A binder for this site on a DUF1330 domain-containing protein from Pseudomonadota faces two kinds of chemistry at once. A helical stretch rich in lysine and arginine lies beside a patch of phenylalanines, so charged groups need partners right next to rings that suit nonpolar cover. Every structure and binding outcome here comes from computation, and none is measured.

Target sequence: MSDKVYVIANFEISNSEEFRNYEKGFFGILKKHGGEFITFDDTPEKIEGEELKGRVAMWTFNSKNEFDSWYNDEEYQKLSKDHRHPNSVMHNLSVIKSLG

Starting antibody Fv: VH: EVQLEESGPELVRPGTSVKISCKASGYTSTSDAVGWVKQRPGHGFEWIGDIYPDSGRTTNNEKFRGKAILTADTSSSTAYMQLSSLTSEDSAVYFCARVDFLEFGDDYWGQGTSVTVSS VL: DIVLTQAAFSNPVTLGASASISCRSSKSLVLSDGFHLLYWYLQKPGQSPQLLIYQASDRDSGAPDRFSGSGSGTDFTLRISRVEAEDVGVYYCAQTTYVPYTFGGGTKLEIK

A model of the two together, with the target as the first chain:
């Protein structure tokens, strides 16, 4: 039985150089919690509905518990507070269940 | 300053097991992974797996399934790799390494452990 | 498995000359715009590997400033601006984007 979850984020980057410091630390902490990066797209093509603004990124965890362990990781929160929050606008960060 | 000390050389018989230790001294972070790699002449480096000591989580090379088991003891700042059912193909130098992702770079490597499997 | 292919030098390198070492990945290592989990190591004779470059282009604090890394996608280069006698050894690229993590076959640098 799969407990896998998907994470979808849509956000605008306001200071690319400073946001790069978030990116440099993101993948290591993701790996620590068993997460796997899937993709990003800086220019998603609108087909219908409200336009996405800025980057869309997707990654996955083997379970909601691993997502929670990642998101509540003190090192991740510091990375996010120091480099993501001041350098981006988060439009959506959502966890999506897999079809199990 | 972080230093990694691996256990000494091993000369062992085929079919036996060996357990290599990797002890960190100096400041250590349990958030960093301890990785293990194998080096043989003519085969370069092969990554065996990583362990995160604070959670015990491992990421393993499927090629070493059943061969290598990674463990860690945070109270002694020591990571371990057990190699089982040894054959001549397991004769190699084995390195442990600690990667500090939050500091960007600054790897620390053990001195290497030579394992020789001979009859 | 991701194969990292490194070319050998055609000839020993002249002391003080520049040198470049290539690493080609069998699959793109791009994780974001301009970001790659690709590393360069030097193993001197009888020693453990020493990190020179992380994340494709960032120089480790312990590496001399004559070392630089560049490249993207599948093609990466380590450059040594002025080769010194202490640079002798085998240079390896490594990737941690895809499991299993893999190393290149190594490029031996010799000085004539």

Binder residues carry VH or VL, and all others belong to the target. Numbering runs sequentially along each chain. At the start, CDR-L1 covers target Phe27, Phe37 and Phe40, CDR-L3 meets Lys31, and CDR-H2 gathers around Lys32. Each round is compared with the parent sequence, the best design so far.

Round 1. Should I expect VH R57E + VL D33V to leave binding intact, or change it?

Prediction: Change it, much for the worse. In the parent, VH Arg57 hydrogen-bonds to the Lys32 backbone, rests on His33 and pairs with Glu66, while VL Asp33 touches Arg20 and Phe40. The variant has no reliable pose. Glutamate might repel Glu66, but neither substitution can be blamed separately.

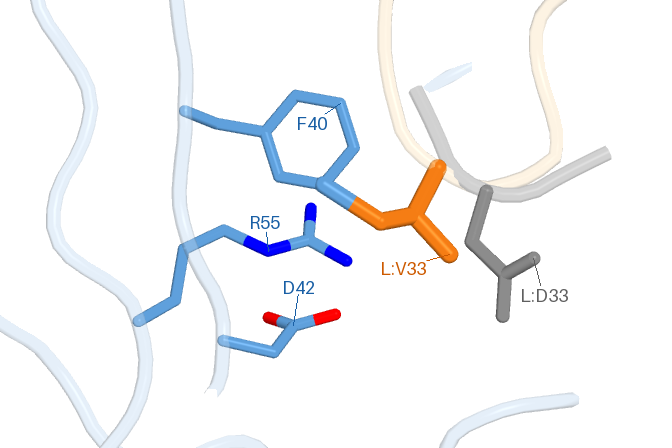
VL D33V, with the old side chain gray, the new one orange, and target Phe40, Asp42 and Arg55 blue. Dashes in these pictures mark polar contacts in a single prediction; the discussion ignores those that don't recur across predictions.

Round 2. What's the effect of VH F101Y on binding?

Prediction: Neutral. Tyrosine settles against Gly28, which phenylalanine only grazes, but VH Ser31 loses its hydrogen bond to Lys32. The two may offset each other, and the parent stays.

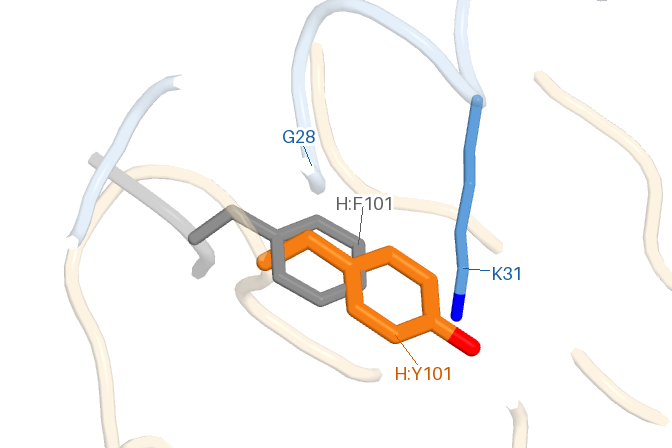
VH F101Y beside target Gly28 and Lys31.

Round 3. How does VH S55E + VH R57L + VL G34D alter the interaction with the target?

Prediction: It is diminished. VH Glu55 gains a salt bridge to Lys32, and VL Asp34 one to Arg20. However, VH Glu55 also lies near the negative Asp73, VH Asp54 loses its bridge to Lys32, and VH Leu57 trades the arginine's contacts for a faint touch on Lys32. The new charge pairs apparently cannot cover these costs.

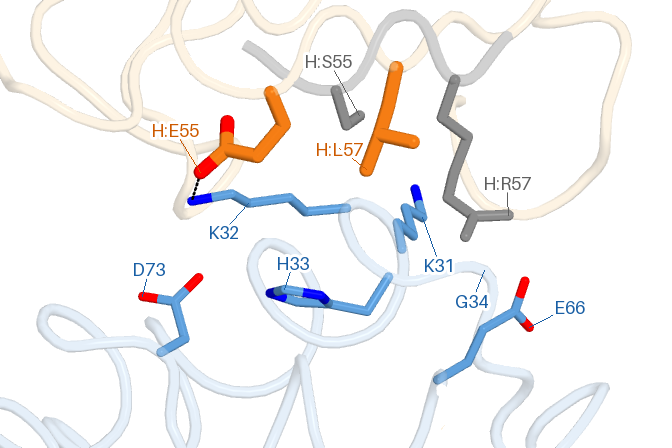
VH S55E + VH R57L near target Lys32, His33, Glu66 and Asp73.

Round 4. If the VL T96W variant were built, would it beat the parent sequence at binding?

Prediction: Probably not; it would fall short. Tryptophan keeps the backbone hydrogen bond to Lys31 but loses the one from threonine's hydroxyl. VH Phe101 gains contact with Lys31, while VH Ser31 and VH Asp54 lose their bonds to Lys32 and VH Phe104 leaves Gly25. The bulky ring may be shifting the interface.

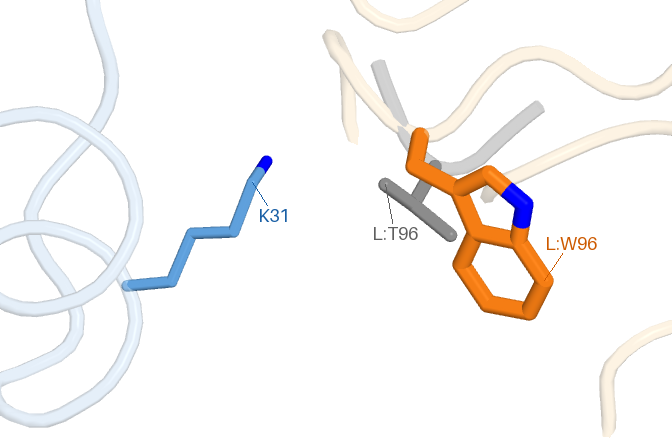
VL T96W beside target Lys31.

Round 5. Gain, loss or no change from VH G105D?

Prediction: Loss. Neither residue holds a steady contact with the target, yet VH Ser31 lets go of Lys32 and VH Phe104 of Gly25. The effect seems indirect, perhaps because CDR-H3 relies on glycine's small size or flexibility.

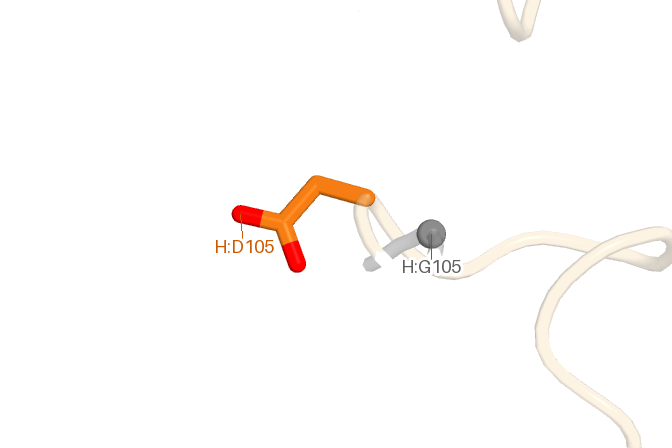
VH G105D, with no target residue close enough to draw.

Round 6. Should I expect VH F101Y + VL V30L + VL T96D to change binding?

Prediction: Yes, for the better. VL Asp96 keeps the backbone hydrogen bond to Lys31 and answers its positive charge with a salt bridge. The longer VL Leu30 reaches Phe40, VH Tyr101 lies against Gly28, and VL Leu37 now meets Phe27, although VH Ser31 leaves Lys32 and VL Ser32 leaves Phe40. Since VH F101Y alone is neutral, the VL substitutions probably matter more. All three are carried forward.

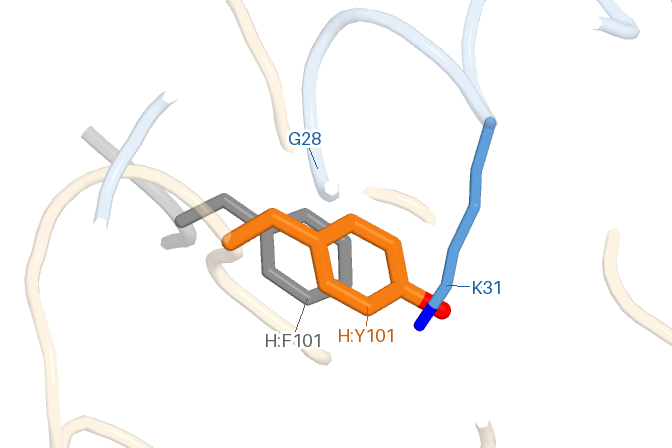
VH F101Y with target Gly28 and Lys31.

Round 7. What's the effect of VH Y101Q + VH F104W + VL L37V on binding?

Prediction: Strongly negative. The parent's three residues fit against Gly28, Lys24 with Gly25, and Phe27, respectively. Glycines leave a flat helix surface that suits aromatic rings, and reshaping these side chains may spoil the fit. With no dependable pose for the variant, that remains a guess.

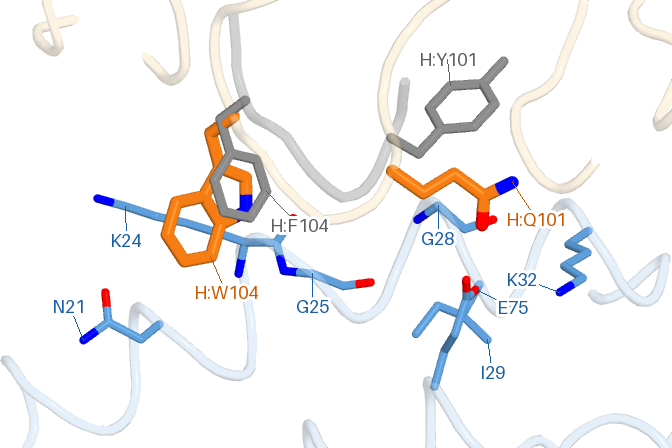
VH Y101Q + VH F104W near target Lys24, Gly25 and Gly28.

Round 8. How does VH L102A alter the interaction?

Prediction: It leaves the interaction about the same. Leucine leans on Glu75, whereas alanine hardly reaches it, so this nonpolar contact with a charged residue seems to contribute little. The parent keeps leucine.

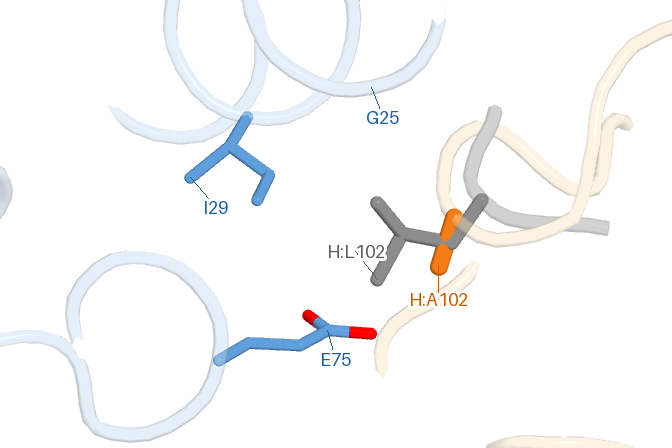
VH L102A near target Gly25, Ile29 and Glu75.

Round 9. Would a VH S31N + VL D96E variant bind better than the parent sequence?

Prediction: Probably not; it would fall far short. In the parent, VH Ser31 now hydrogen-bonds to Glu75 and VL Asp96 pairs with Lys31. Both replacements stay polar but are larger, which may upset closely spaced contacts. The variant cannot be placed with confidence, so the cause is unresolved.

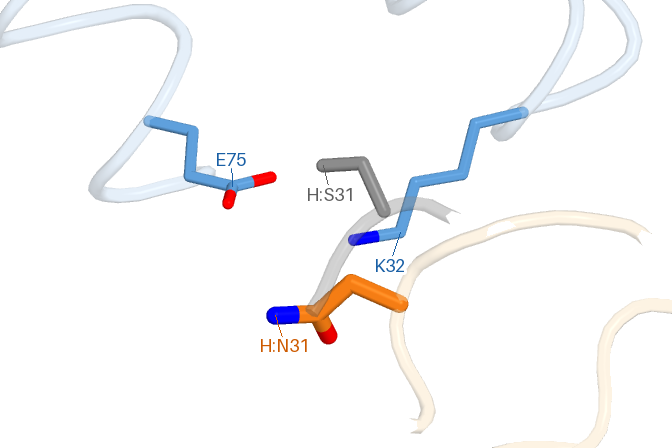
VH S31N laid onto the parent's pose, near target Lys32 and Glu75.

Round 10. Gain, loss or no change from VH R57Y + VL L31H?

Prediction: A large loss. VH Arg57 bonds to the backbone of Lys31 and Lys32 in the parent, and VL Leu31 sits against Phe27 and Phe37. No trustworthy pose emerges for the variant. Plausibly, tyrosine cannot replace arginine's several hydrogen-bond donors, or histidine is too polar for those rings.

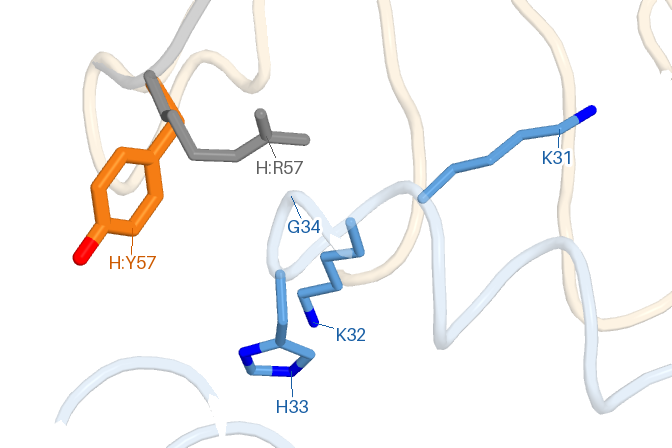
VH R57Y laid onto the parent's pose, near target Lys31, Lys32 and His33.

Round 11. Should I expect VL L31P + VL G34L to leave binding intact, or change it?

Prediction: Change it, greatly for the worse. VL Pro31 abandons Phe27 and Phe37 and merely brushes Thr39. VL Leu34 and VL Phe35 pick up Phe40, but hydrogen bonds vanish from VL Ser32 to Glu23 and Arg55, and from VH Arg57 to Lys31. Adding a proline while removing a glycine may reshape the loop.

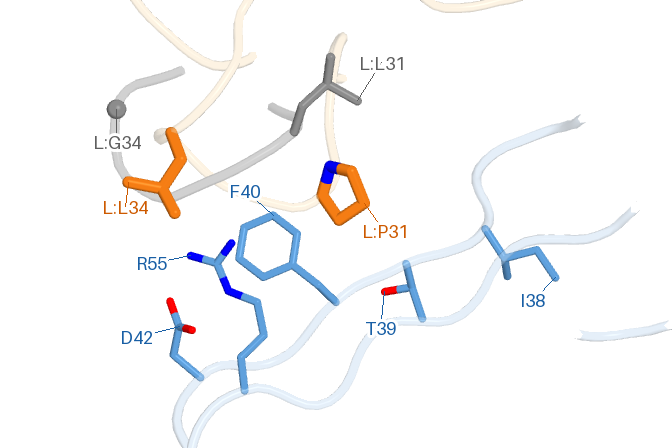
VL L31P + VL G34L near target Thr39 and Phe40, with the parent laid onto the new pose.

Round 12. What's the effect of VL D33P on binding?

Prediction: Positive. Aspartate here holds a negative charge close to target Asp42. Proline removes it, keeps the backbone hydrogen bond to Arg20 and sets a nonpolar ring against Phe40. That apparently outweighs losing the hydrogen bond from VL Ser32 to Arg55 and the salt bridge from VL Asp58 to Lys24. VL Pro33 joins the parent sequence.

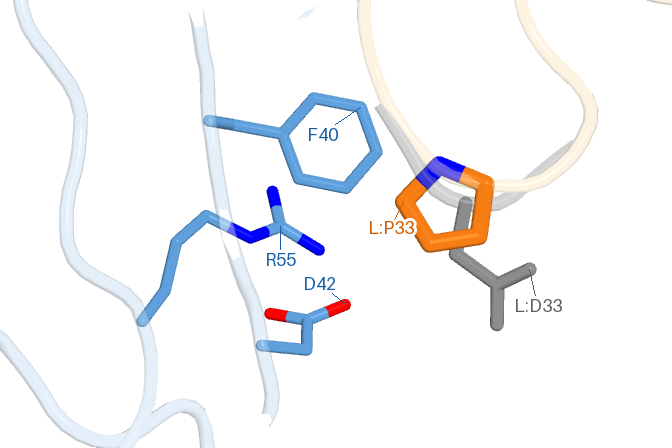
VL D33P beside target Phe40, Asp42 and Arg55.

Round 13. How does VL S32A + VL G34D alter the interaction?

Prediction: It is enhanced. VL Ala32 rests against Glu23 where serine makes a hydrogen bond, and VL Asp34, like glycine, only skims Arg20. VL Asp58 regains its bridge to Lys24. Extra negative charge may suit this basic helix, but the contacts explain the gain only partly. Both substitutions are kept.

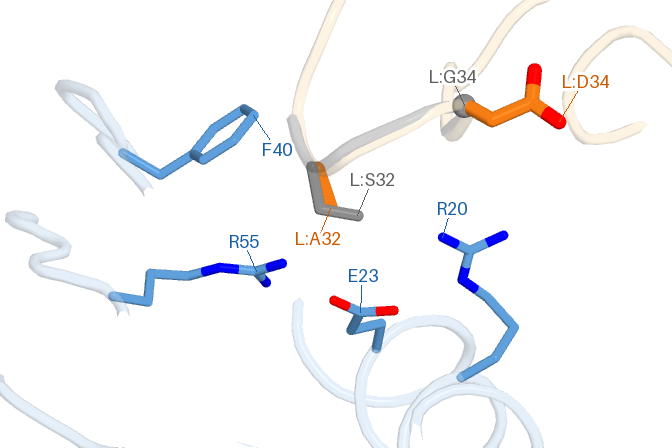
VL S32A + VL G34D near target Arg20, Glu23, Phe40 and Arg55.

Round 14. If built, would VL A32H + VL P33M + VL Y101I beat the parent sequence?

Prediction: Probably not; it would trail by a wide margin. VL His32 hydrogen-bonds to Glu23 and reaches Phe27 and Phe40, but VL Met33 keeps only Arg55, dropping Arg20 and Phe40. VL Leu30 loses Phe40, VL Leu31 loses Phe37, and VL Asp96 loses its backbone bond to Lys31. VL position 101 scarcely meets Lys31 either way. Crowding in CDR-L1 is one possible cause.

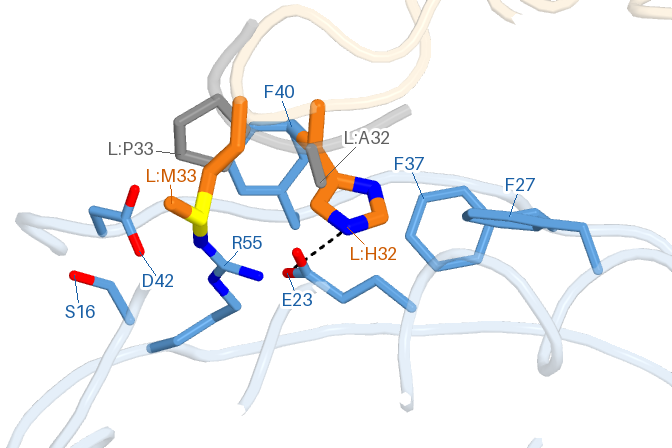
VL A32H + VL P33M among target Glu23, Phe27, Phe37, Phe40 and Arg55.

Round 15. Gain, loss or no change from VH D54V + VL D34N + VL D96S?

Prediction: Essentially no change. VH Val54 gives up the salt bridge to Lys32, which gains a hydrogen bond from VH Thr30. VL Ser96 holds Lys31 through hydrogen bonds alone, and VL Asn34 stays at the edge of Arg20. Neutral polar partners can apparently stand in for charged ones here. The parent is retained.

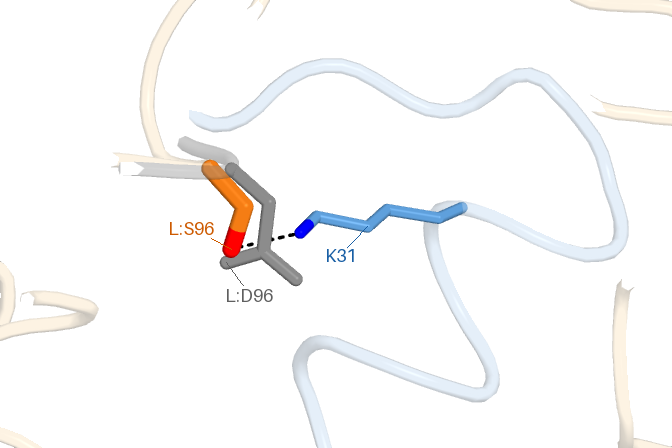
VL D96S beside target Lys31.

Round 16. Should I expect VH Y52R + VL A32L + VL F35W to change binding?

Prediction: Yes, much for the worse. VH Arg52 exchanges tyrosine's contact with Lys32 for a bond to the Lys31 backbone. VL Leu32 adds Phe27 and Phe40, while VL Trp35 loses Arg20. The bridges from VH Asp54 to Lys32 and VL Asp58 to Lys24 both break. Positive charge among lysines, extra bulk in CDR-L1, or both may be responsible.

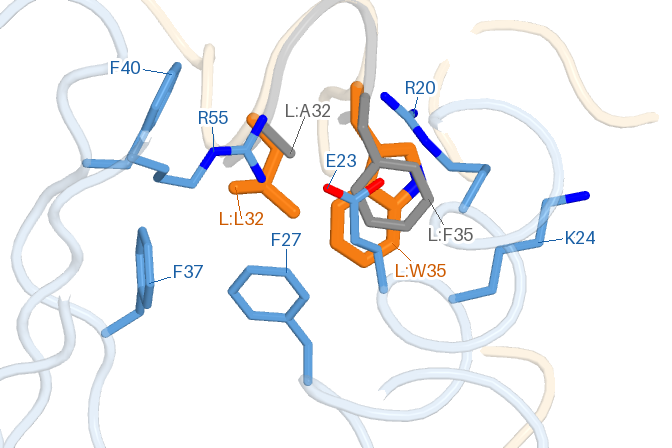
VL A32L + VL F35W near target Arg20, Glu23, Lys24, Phe27 and Phe40.

Round 17. What does VH S55E do to binding?

Prediction: Neutral. Serine has no steady contact, and glutamate only just reaches Lys32. VH Asp54 loses its bridge to that lysine, again suggesting that the pair is dispensable. The substitution is not kept.

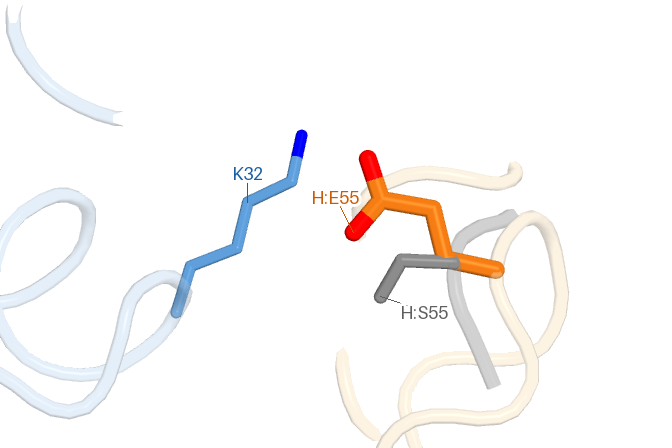
VH S55E beside target Lys32.

Round 18. How does VH Y101D + VL L31M alter the interaction?

Prediction: It is diminished. VH Asp101 still meets Gly28, and VL Met31 still covers Phe27 and Phe37, so the contacts do not explain the decline. Partly burying a charge, or swapping leucine for a more flexible chain, could carry a cost.

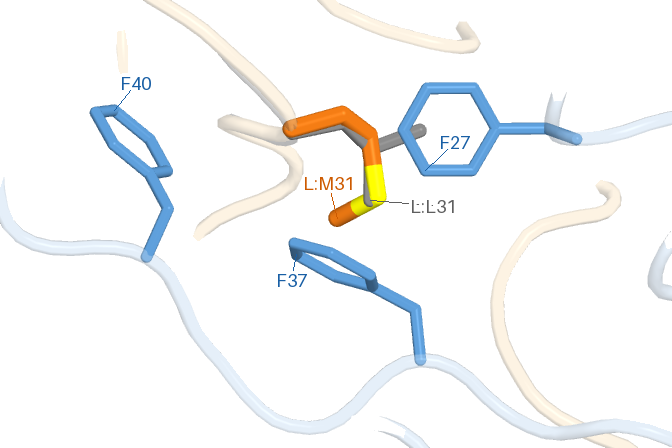
VL L31M beside target Phe27, Phe37 and Phe40.

The best design overall comes from round 13 and is predicted to bind far better than the start, with a confidently modelled interface. It carries VH F101Y + VL V30L + VL S32A + VL D33P + VL G34D + VL T96D.

Final sequence: VH: EVQLEESGPELVRPGTSVKISCKASGYTSTSDAVGWVKQRPGHGFEWIGDIYPDSGRTTNNEKFRGKAILTADTSSSTAYMQLSSLTSEDSAVYFCARVDYLEFGDDYWGQGTSVTVSS VL: DIVLTQAAFSNPVTLGASASISCRSSKSLLLAPDFHLLYWYLQKPGQSPQLLIYQASDRDSGAPDRFSGSGSGTDFTLRISRVEAEDVGVYYCAQDTYVPYTFGGGTKLEIK

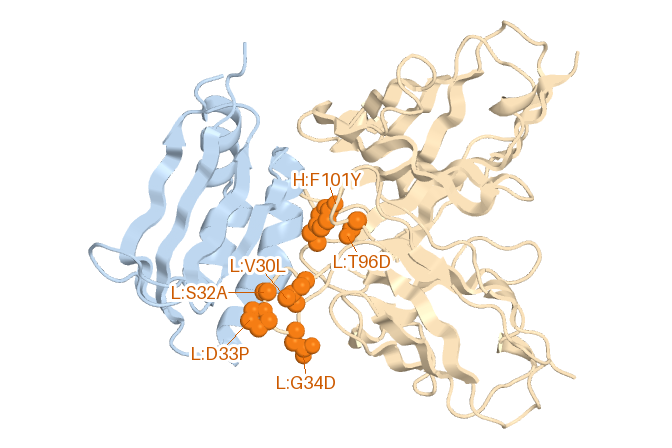
The final complex, with the target pale blue, the binder pale orange, and side chains that differ from the start as orange spheres.

What does this target want from a binder?

The predictions favor a closely fitted, largely nonpolar CDR-L1 over the phenylalanines: VL Leu30 on Phe40, VL Leu31 on Phe27 and Phe37, and VL Phe35 and VL Leu37 on Phe27, with a small residue at VL position 32. Proline in place of the aspartate near target Asp42, at VL position 33, is the only gain traced to a single substitution.

Along the helix, they favor a short acidic or hydroxyl side chain at VL position 96 for Lys31, aromatic rings at VH positions 101 and 104 over the glycines, VH Tyr52 against Lys32, and VH Arg57 on the target backbone. VH Leu102 and the VH Asp54 salt bridge appear less important.

They disfavor tryptophan at VL position 96 and aspartate at VH position 105. Every variant that replaces VH Arg57 or VL Leu31, or puts a large residue at VL position 32, also fares worse, though always alongside other substitutions. Added salt bridges or bulk are not expected to help when they displace contacts that already fit.